Designing a minibinder against a bacterial dehydratase

A glycine, the one residue with no side chain, sits beside another glycine in a helix of bacterial 4a-hydroxytetrahydrobiopterin dehydratase. This enzyme is the target for a 90-residue minibinder. Every structure here is computed, and every verdict on binding is inferred from those models rather than measured.

Target sequence: MDKLTEEQINESMSSLPGWKHESGSIKKVFKTSSYPASMGFVTAIGGYCQKRNHHPDYILMKFKEVEVSFSTHSAGGITENDIEIARDLEKIPI

Starting binder: GKIYSKEELKALAAEYAKEPENKEPVKAVLEGIENLLELVDEEERLRIDFDKSGDNVIVTGSFENEPDKPFTVTFNLKMLVMLAFELKVQ

Here is the predicted structure of the unmutated complex.
């Protein structure tokens, strides 16, 4: 899958509120209502990324925040896989 | 581990929600797995195993049609999770 241009990334990101393009990755900090809610969210992300066979650079869970970062290492940047996962993560209830 | 359908997970989560003190990590994880099944094909079935090691809860799941590709999530029950995540961005 081909690396997206800066313009393609910006266009895709216009429909992804709260996501930012930073250091070759796309990232978002999701706010949750409690520590258990953060646990549930991380579990859902983990299973979904495994199903897609596309994993984040990292997931950072704090008490009421979950930060995720996505890139495609084999492409050396951001691909449509990263954008699609970001769109799908927005569908997960928190 | 037991194999769960989306409907079975909904029922289990609802059962846990009947008890006010059952806002435990297990209930939260089960709700997260229910949300996972909403996101994938609704015909998907998921094998889930829970394990506890000291203060850690280890959740291992695998889709029934892909048993060789499990996922594992580990939670520490006694700490605000401040992962050894560095913000050493370039």
């Amino acid at each position: 899958m081909d690396k997206l241009t800066e313009e393609q990334i910006n266009e895709s990101m216009s429909s992804l509120p709260g996501w930012k393009h930073e250091s070759g990755s796309i990232k978002k900090v999701f706010k949750t209502s409690s520590y258990p809610a953060s646990m549930g969210f991380v579990t859902a992300i983990g299973g979904y990324c495994q199903k897609r066979n596309h994993h984040p650079d990292y997931i950072l869970m704090k008490f009421k925040e979950v930060e995720v970062s996505f890139s495609t290492h084999s492409a050396g940047g951001i691909t449509e896989n990263d954008i699609e996962i970001a769109r799908d993560l927005e569908k997960i209830p928190i | 581990g037991k194999i769960y359908s989306k409907e079975e997970l909904k029922a289990l989560a609802a059962e846990y929600a009947k008890e006010p003190e059952n806002k435990e990590p297990v209930k939260a994880v089960l709700e997260g797995i229910e949300n996972l099944l909403e996101l994938v094909d609704e015909e998907e079935r998921l094998r889930i195993d829970f394990d506890k090691s000291g203060d850690n809860v280890i959740v291992t799941g695998s889709f029934e049609n892909e048993p060789d590709k499990p996922f594992t999530v580990t939670f520490n029950l006694k700490m605000l999770v401040m992962l050894a995540f560095e913000l050493k961005v370039q």

The starting binder, which has no reliably predicted binding position, is the first running best. Replacements always refer to the binder and are made on the running best.

Design 1 combines I33->L + E44->Y + V73->I, in helix 2, a loop and strand 3, with no earlier contacts to consult. The predicted complex is likely looser than with the running best. It still lacks a dependable pose, so contacts offer no explanation.

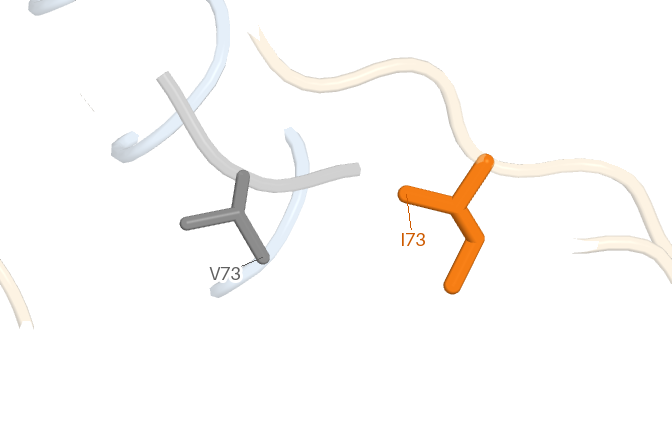
V73->I, with the old binder laid onto the new pose, shows the old side chain in gray and the new in orange, while target residues, blue elsewhere, are too distant to draw. Throughout, dashed lines are the polar contacts of just the one model drawn; only those that persist from model to model count as bonds in the text.

Design 2 makes I58->R + S62->T + M82->L, the first two in strand 2 and the last in strand 4, again without defined contacts beforehand. The binder ends up binding better in the prediction, and all three are kept. It now docks, with L82 against target M61, while R58 and T62 make no consistent contact. That hydrophobic pairing may help, though its contribution is not isolated.

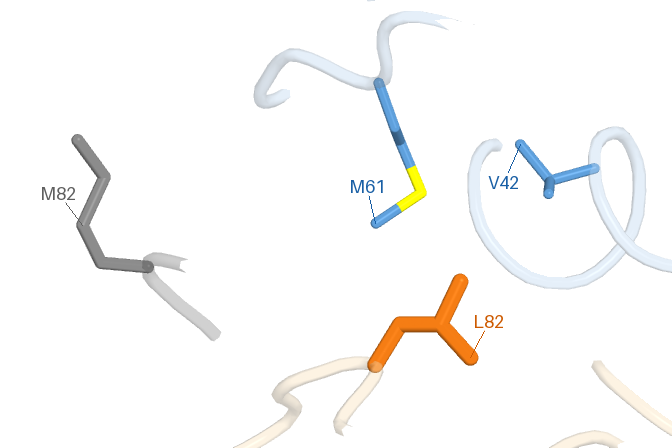
M82->L near target V42 and M61, with the old binder laid onto the new pose.

Design 3 tries V29->W + K69->T + F85->N. Helix residue V29 grazes target M39 and T43, loop residue K69 grazes target Q50 and N53, and F85 in strand 4 rests on target T43 and G46. In summary, a large predicted setback. No reliable pose remains, perhaps because asparagine cannot replace the ring's packing or because tryptophan crowds the interface.

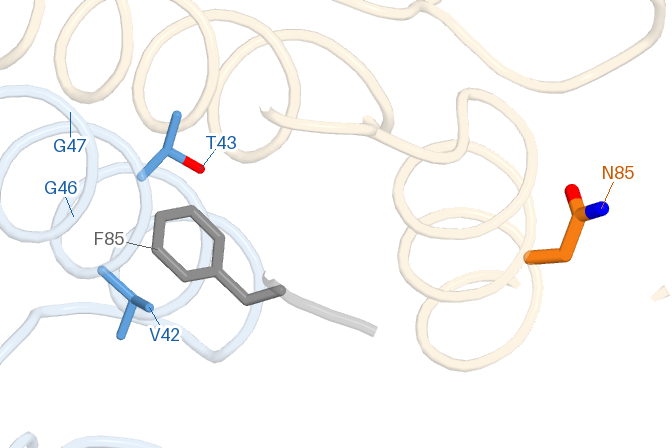
F85->N laid onto the earlier pose, near target V42, T43, G46 and G47.

Design 4 carries L39->S + E44->Q + K69->L. L39 in helix 2 lies against target Y48, K91 and I92, E44 forms a salt bridge with target K51, and K69 skims target Q50 and N53. This set is predicted to underperform the running best by far. Docking becomes uncertain, plausibly from losing a hydrophobic contact and a charge pair together.

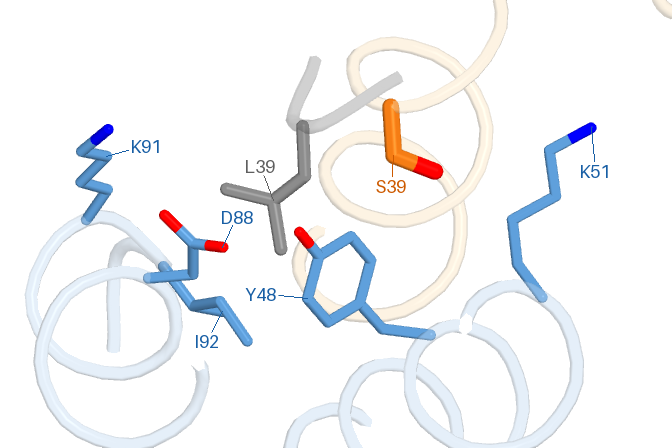
L39->S laid onto the earlier pose, near target Y48, K91 and I92.

Design 5 makes only P25->F, where the helix 2 proline touches target M39. The expectation is that this weakens binding. The model no longer places the binder reliably, suggesting that the ring is hard to accommodate in this particular background.

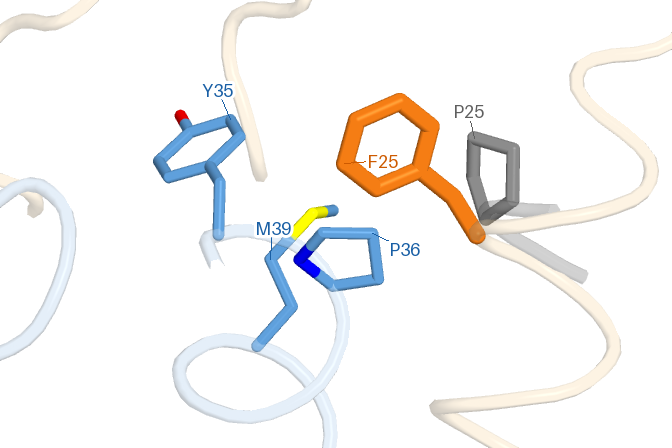
P25->F near target Y35, P36 and M39.

Design 6 joins L36->N + F63->Q + K88->L. L36 in helix 2 covers target A44, G47 and Y48, binder F63 in strand 2 meets target K51, and the loop backbone at K88 hydrogen-bonds to target Q50. The modelled complex is likely far looser than with the running best. It has no settled pose, possibly because two nonpolar contacts become amides, which are costly to bury.

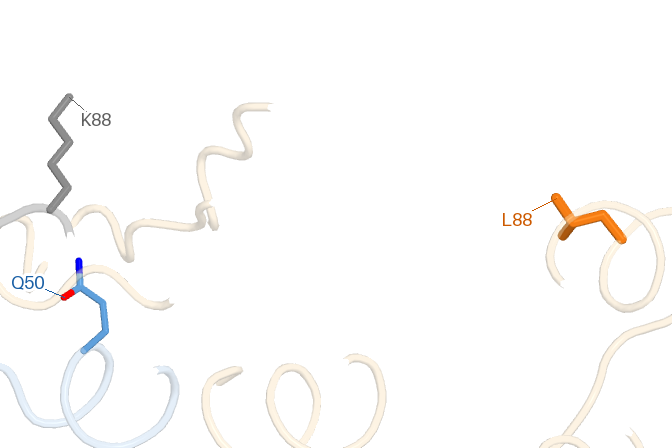
K88->L laid onto the earlier pose, beside target Q50.

Design 7 makes L80->K in strand 4, where leucine leans on target Y35. The binder ends up with far better predicted binding, and K80 is carried forward. The lysine only brushes target Y35, while binder F71 gains contact with target T43. The position may be partly exposed, suiting a side chain with a water-loving tip.

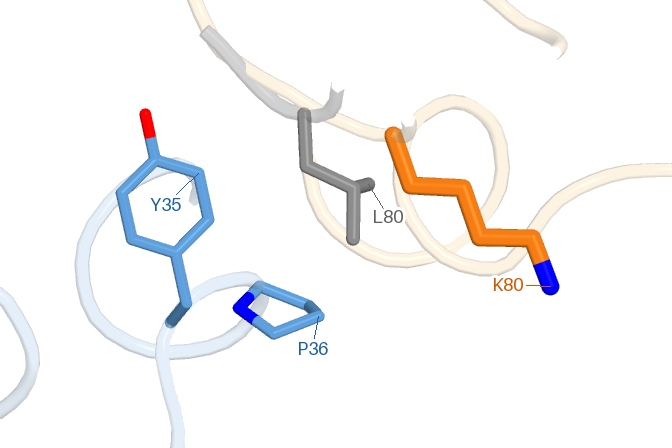
L80->K near target Y35 and P36.

Design 8 tries N35->S + L39->S + K69->I. In helix 2, N35 touches target P93 and L39 meets target Y48, K91 and I92, while K69 now hydrogen-bonds to target Q50 and N53. The computed result is a large setback. The pose dissolves, as it did before with S39, hinting that serine is too small and polar there, although the lost hydrogen bonding may also matter.

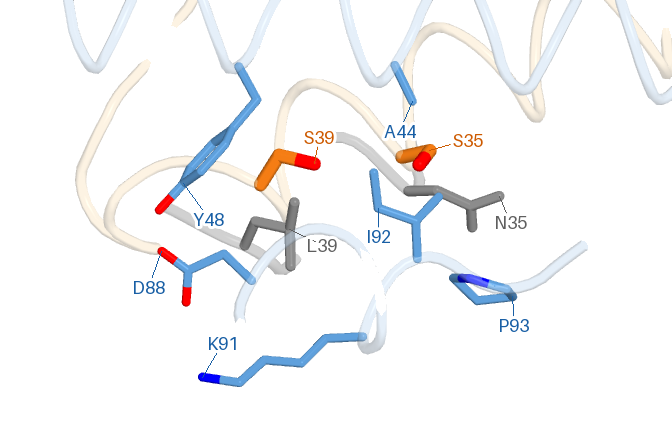
L39->S + N35->S laid onto the earlier pose, near target Y48, K91, I92 and P93.

Design 9 restores the original residue with L82->M. The leucine touches target M39 and M61, and its backbone hydrogen-bonds to target Y35. The replacement is predicted to outperform the running best and is kept. Methionine reaches target V42, I59 and M61, and binder F75 gains target V42 and M61. A flexible, unbranched chain probably fits this hydrophobic patch better.

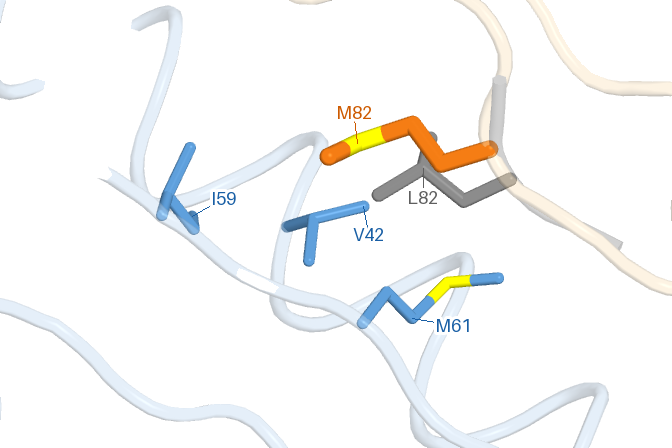
L82->M near target V42, I59 and M61, with the old binder laid onto the new pose.

Design 10 combines P25->I + F63->Y + L87->W. P25 touches target M39, binder F63 covers target G47 and K51, and L87 in strand 4 meets target G46, C49, Q50 and H55. The expectation is that these greatly weaken binding. I25 adds target P36, Y63 hydrogen-bonds to the backbone of target G47, and W87 trades target C49 for P56 and I59. Binder F71 and F75 lose contacts, so the bulky tryptophan may be displacing the sheet.

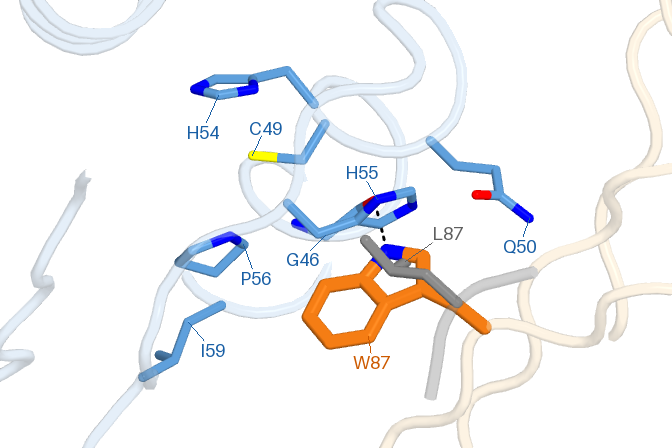
L87->W near target G46, C49, Q50, H55, P56 and I59.

Design 11 makes F63->V alone, replacing the ring over target G47 and K51. The predicted complex is likely much looser than with the running best. Valine keeps target K51 but misses G47, and binder E66 loses its salt bridge to that lysine. Reaching a glycine surface seems to require a larger side chain.

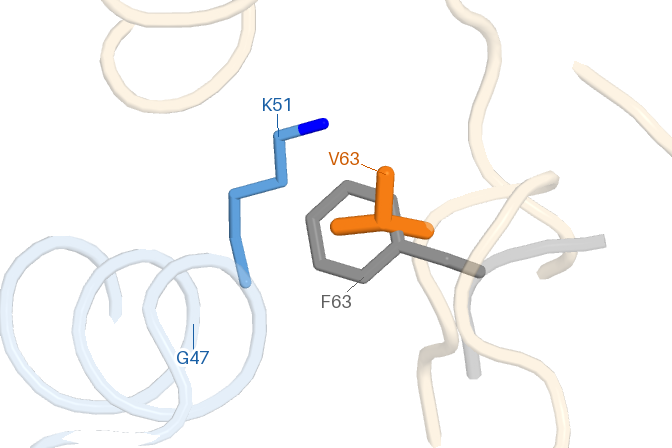
F63->V near target G47 and K51.

Design 12 isolates I33->L, where isoleucine just reaches target T43. The binder ends up binding about as well as before in the model, and the replacement is not kept. Leucine sits more fully on target T43, but losses elsewhere, including binder E66's salt bridge, may offset this.

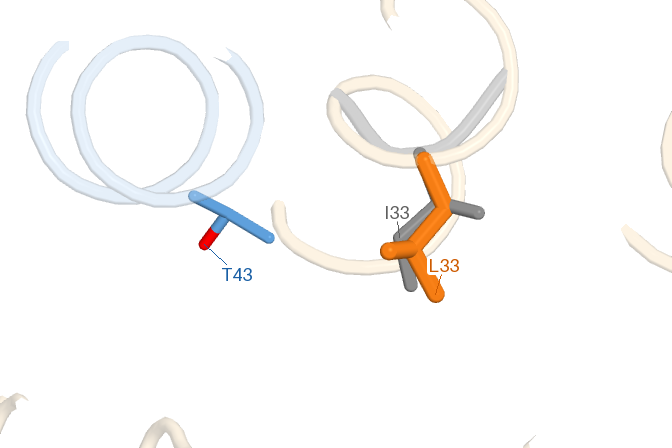
I33->L beside target T43.

Design 13 alters helix 2 with E24->Y + A28->M + L39->Q. E24 grazes target P36, A28 rests on it, and L39 nestles among target Y48, D88, K91 and I92. In summary, the prediction is a severe setback. Y24 finds no stable partner, M28 adds target A37, and Q39 retains only target Y48 and K91. A polar residue at binder position 39 is again a suspect, though it is not tested alone.

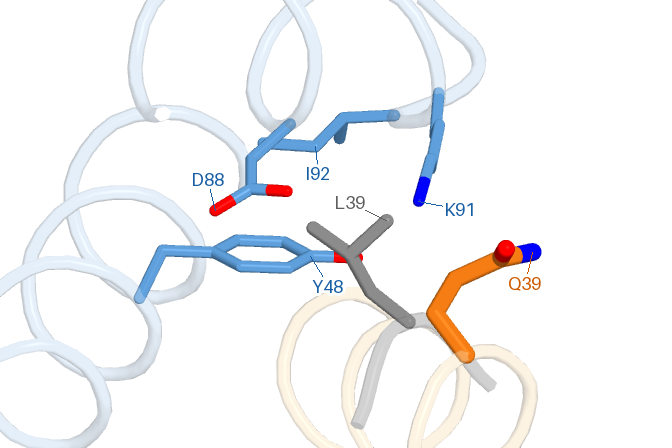
L39->Q near target Y48, D88, K91 and I92.

Design 14 alters the same helix with P25->F + A28->E + I33->L, whose old residues touch target M39, P36 and, lightly, T43, respectively. The set outperforms the running best in the prediction, and all three are carried forward. F25 keeps target M39, E28 spans target P36 and A37, and L33 settles on target T43. Glutamate may suit the partial positive charge at the start of the target helix. Since F25 alone was unfavorable earlier and L33 neutral, E28 or the combination is the likely cause.

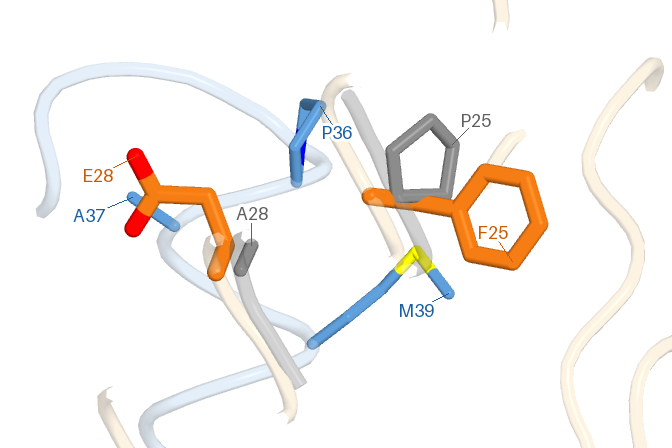
A28->E + P25->F near target P36, A37 and M39.

Design 15 makes K80->V, where lysine now lies against target Y35 and target F63. The computed complex is likely far looser than with the running best. Valine touches both rings too, so these contacts do not explain the drop. Like the earlier leucine, it lacks the charge and reach that this position may prefer.

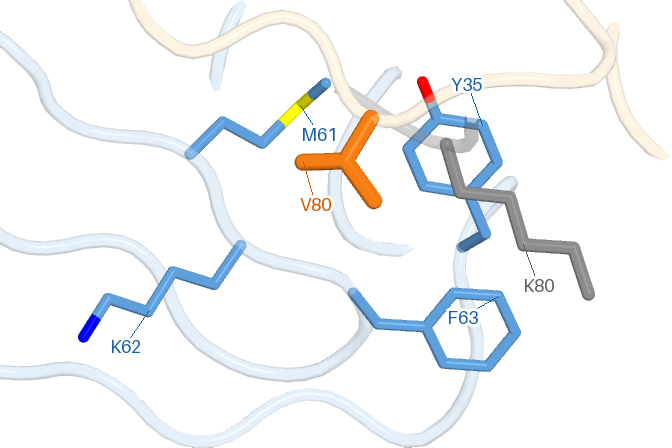
K80->V near target Y35, M61, K62 and F63.

Design 16 makes P70->A in a loop, where proline skims target Q50. The binder ends up with worse predicted binding. The alanine backbone hydrogen-bonds to target Q50, but neighboring binder residues K69 and F71 lose contacts. Proline's rigidity may help shape this loop.

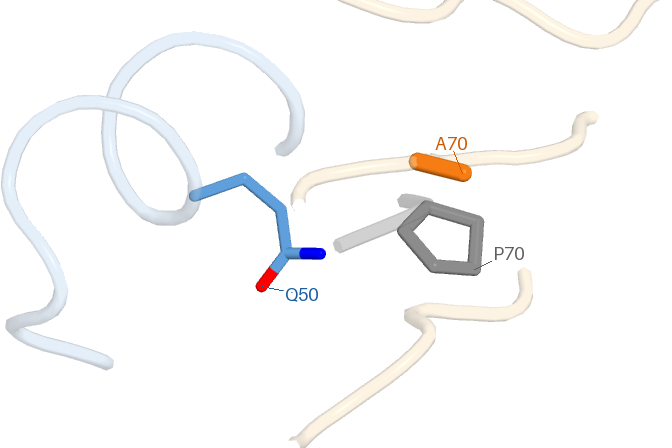
P70->A beside target Q50.

Design 17 tries N65->Q + K69->N + V73->M. Loop residue N65 brushes target K51, K69 rests on target Q50, and V73 meets target V42. The modelled outcome is a large setback. Q65 remains marginal, N69 hydrogen-bonds to target Q50, and M73 extends to target T43 and G46. However, binder L36, L39 and F63 all lose contacts, suggesting that local gains disturb the wider fit.

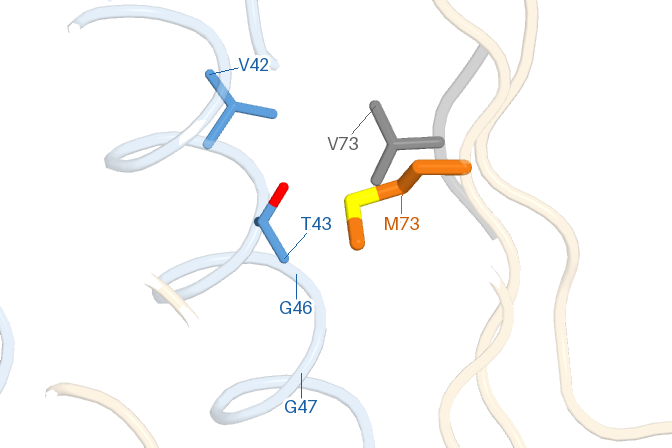
V73->M near target V42, T43, G46 and G47.

Design 18 makes F75->L in strand 3, where the ring spans target M39, V42 and M61. It is predicted to underperform the running best by a wide margin. Leucine keeps target M39 and M61 but loses V42, probably leaving the hydrophobic patch underfilled.

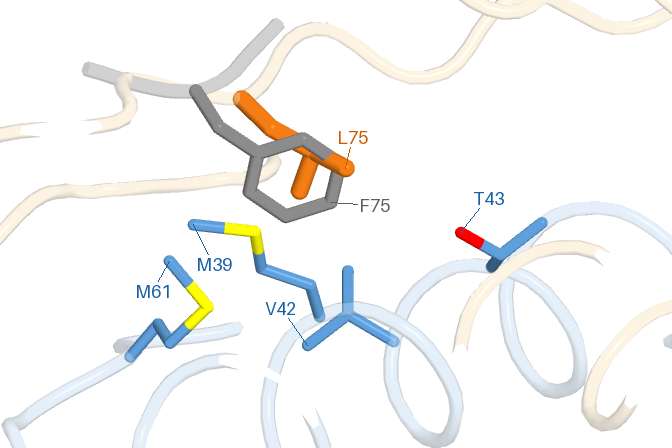
F75->L near target M39, V42, T43 and M61.

Design 19 combines F63->Y + F85->M + K88->Y. Binder F63 covers target G47 and K51, F85 spreads over target V42, I45, G46, H55, P56 and I59, and the K88 backbone hydrogen-bonds to target Q50. The expectation is that binding stays about unchanged, and the set is not kept. Y63 adds a hydrogen bond to the backbone of target G47, M85 retains only target V42, G46 and I59, and Y88 preserves the backbone bond. Gains and losses may cancel.

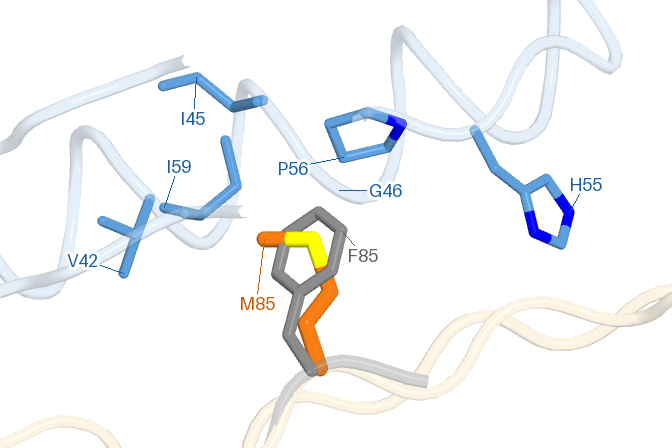
F85->M near target V42, I45, G46, H55, P56 and I59.

The overall best is design 14, which has a confidently modelled interface and is predicted to bind far better than the start. It carries P25->F + A28->E + I33->L + I58->R + S62->T + L80->K.

Final binder: GKIYSKEELKALAAEYAKEPENKEFVKEVLEGLENLLELVDEEERLRIDFDKSGDNVRVTGTFENEPDKPFTVTFNLKMKVMLAFELKVQ

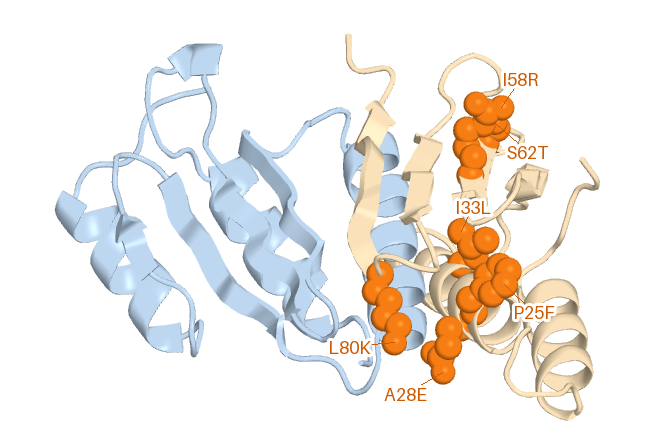
The whole final complex, with the target pale blue, the binder pale orange and side chains that differ from the start as orange spheres.

The predictions favor a well-fitted hydrophobic face along the target helix. Binder F75 and flexible M82 cover the patch around target M61, while binder F63, F71, F85 and L87 lie over target G46 and G47. Binder L36 and L39 flank target Y48, although the evidence for these leucines comes only from combined replacements. Tyrosine at binder position 63 and methionine at 85 appear tolerated together.

Around that core, the predictions favor lysine at binder position 80, proline at 70, and F25, E28 and L33 as a group, with binder E44 and E66 pairing with target K51. They argue against shrinking the rings at binder positions 63 and 75, placing leucine or valine at 80, and probably against polar residues at 36 and 39. Added bulk or hydrogen bonds are best avoided where they cost existing packing.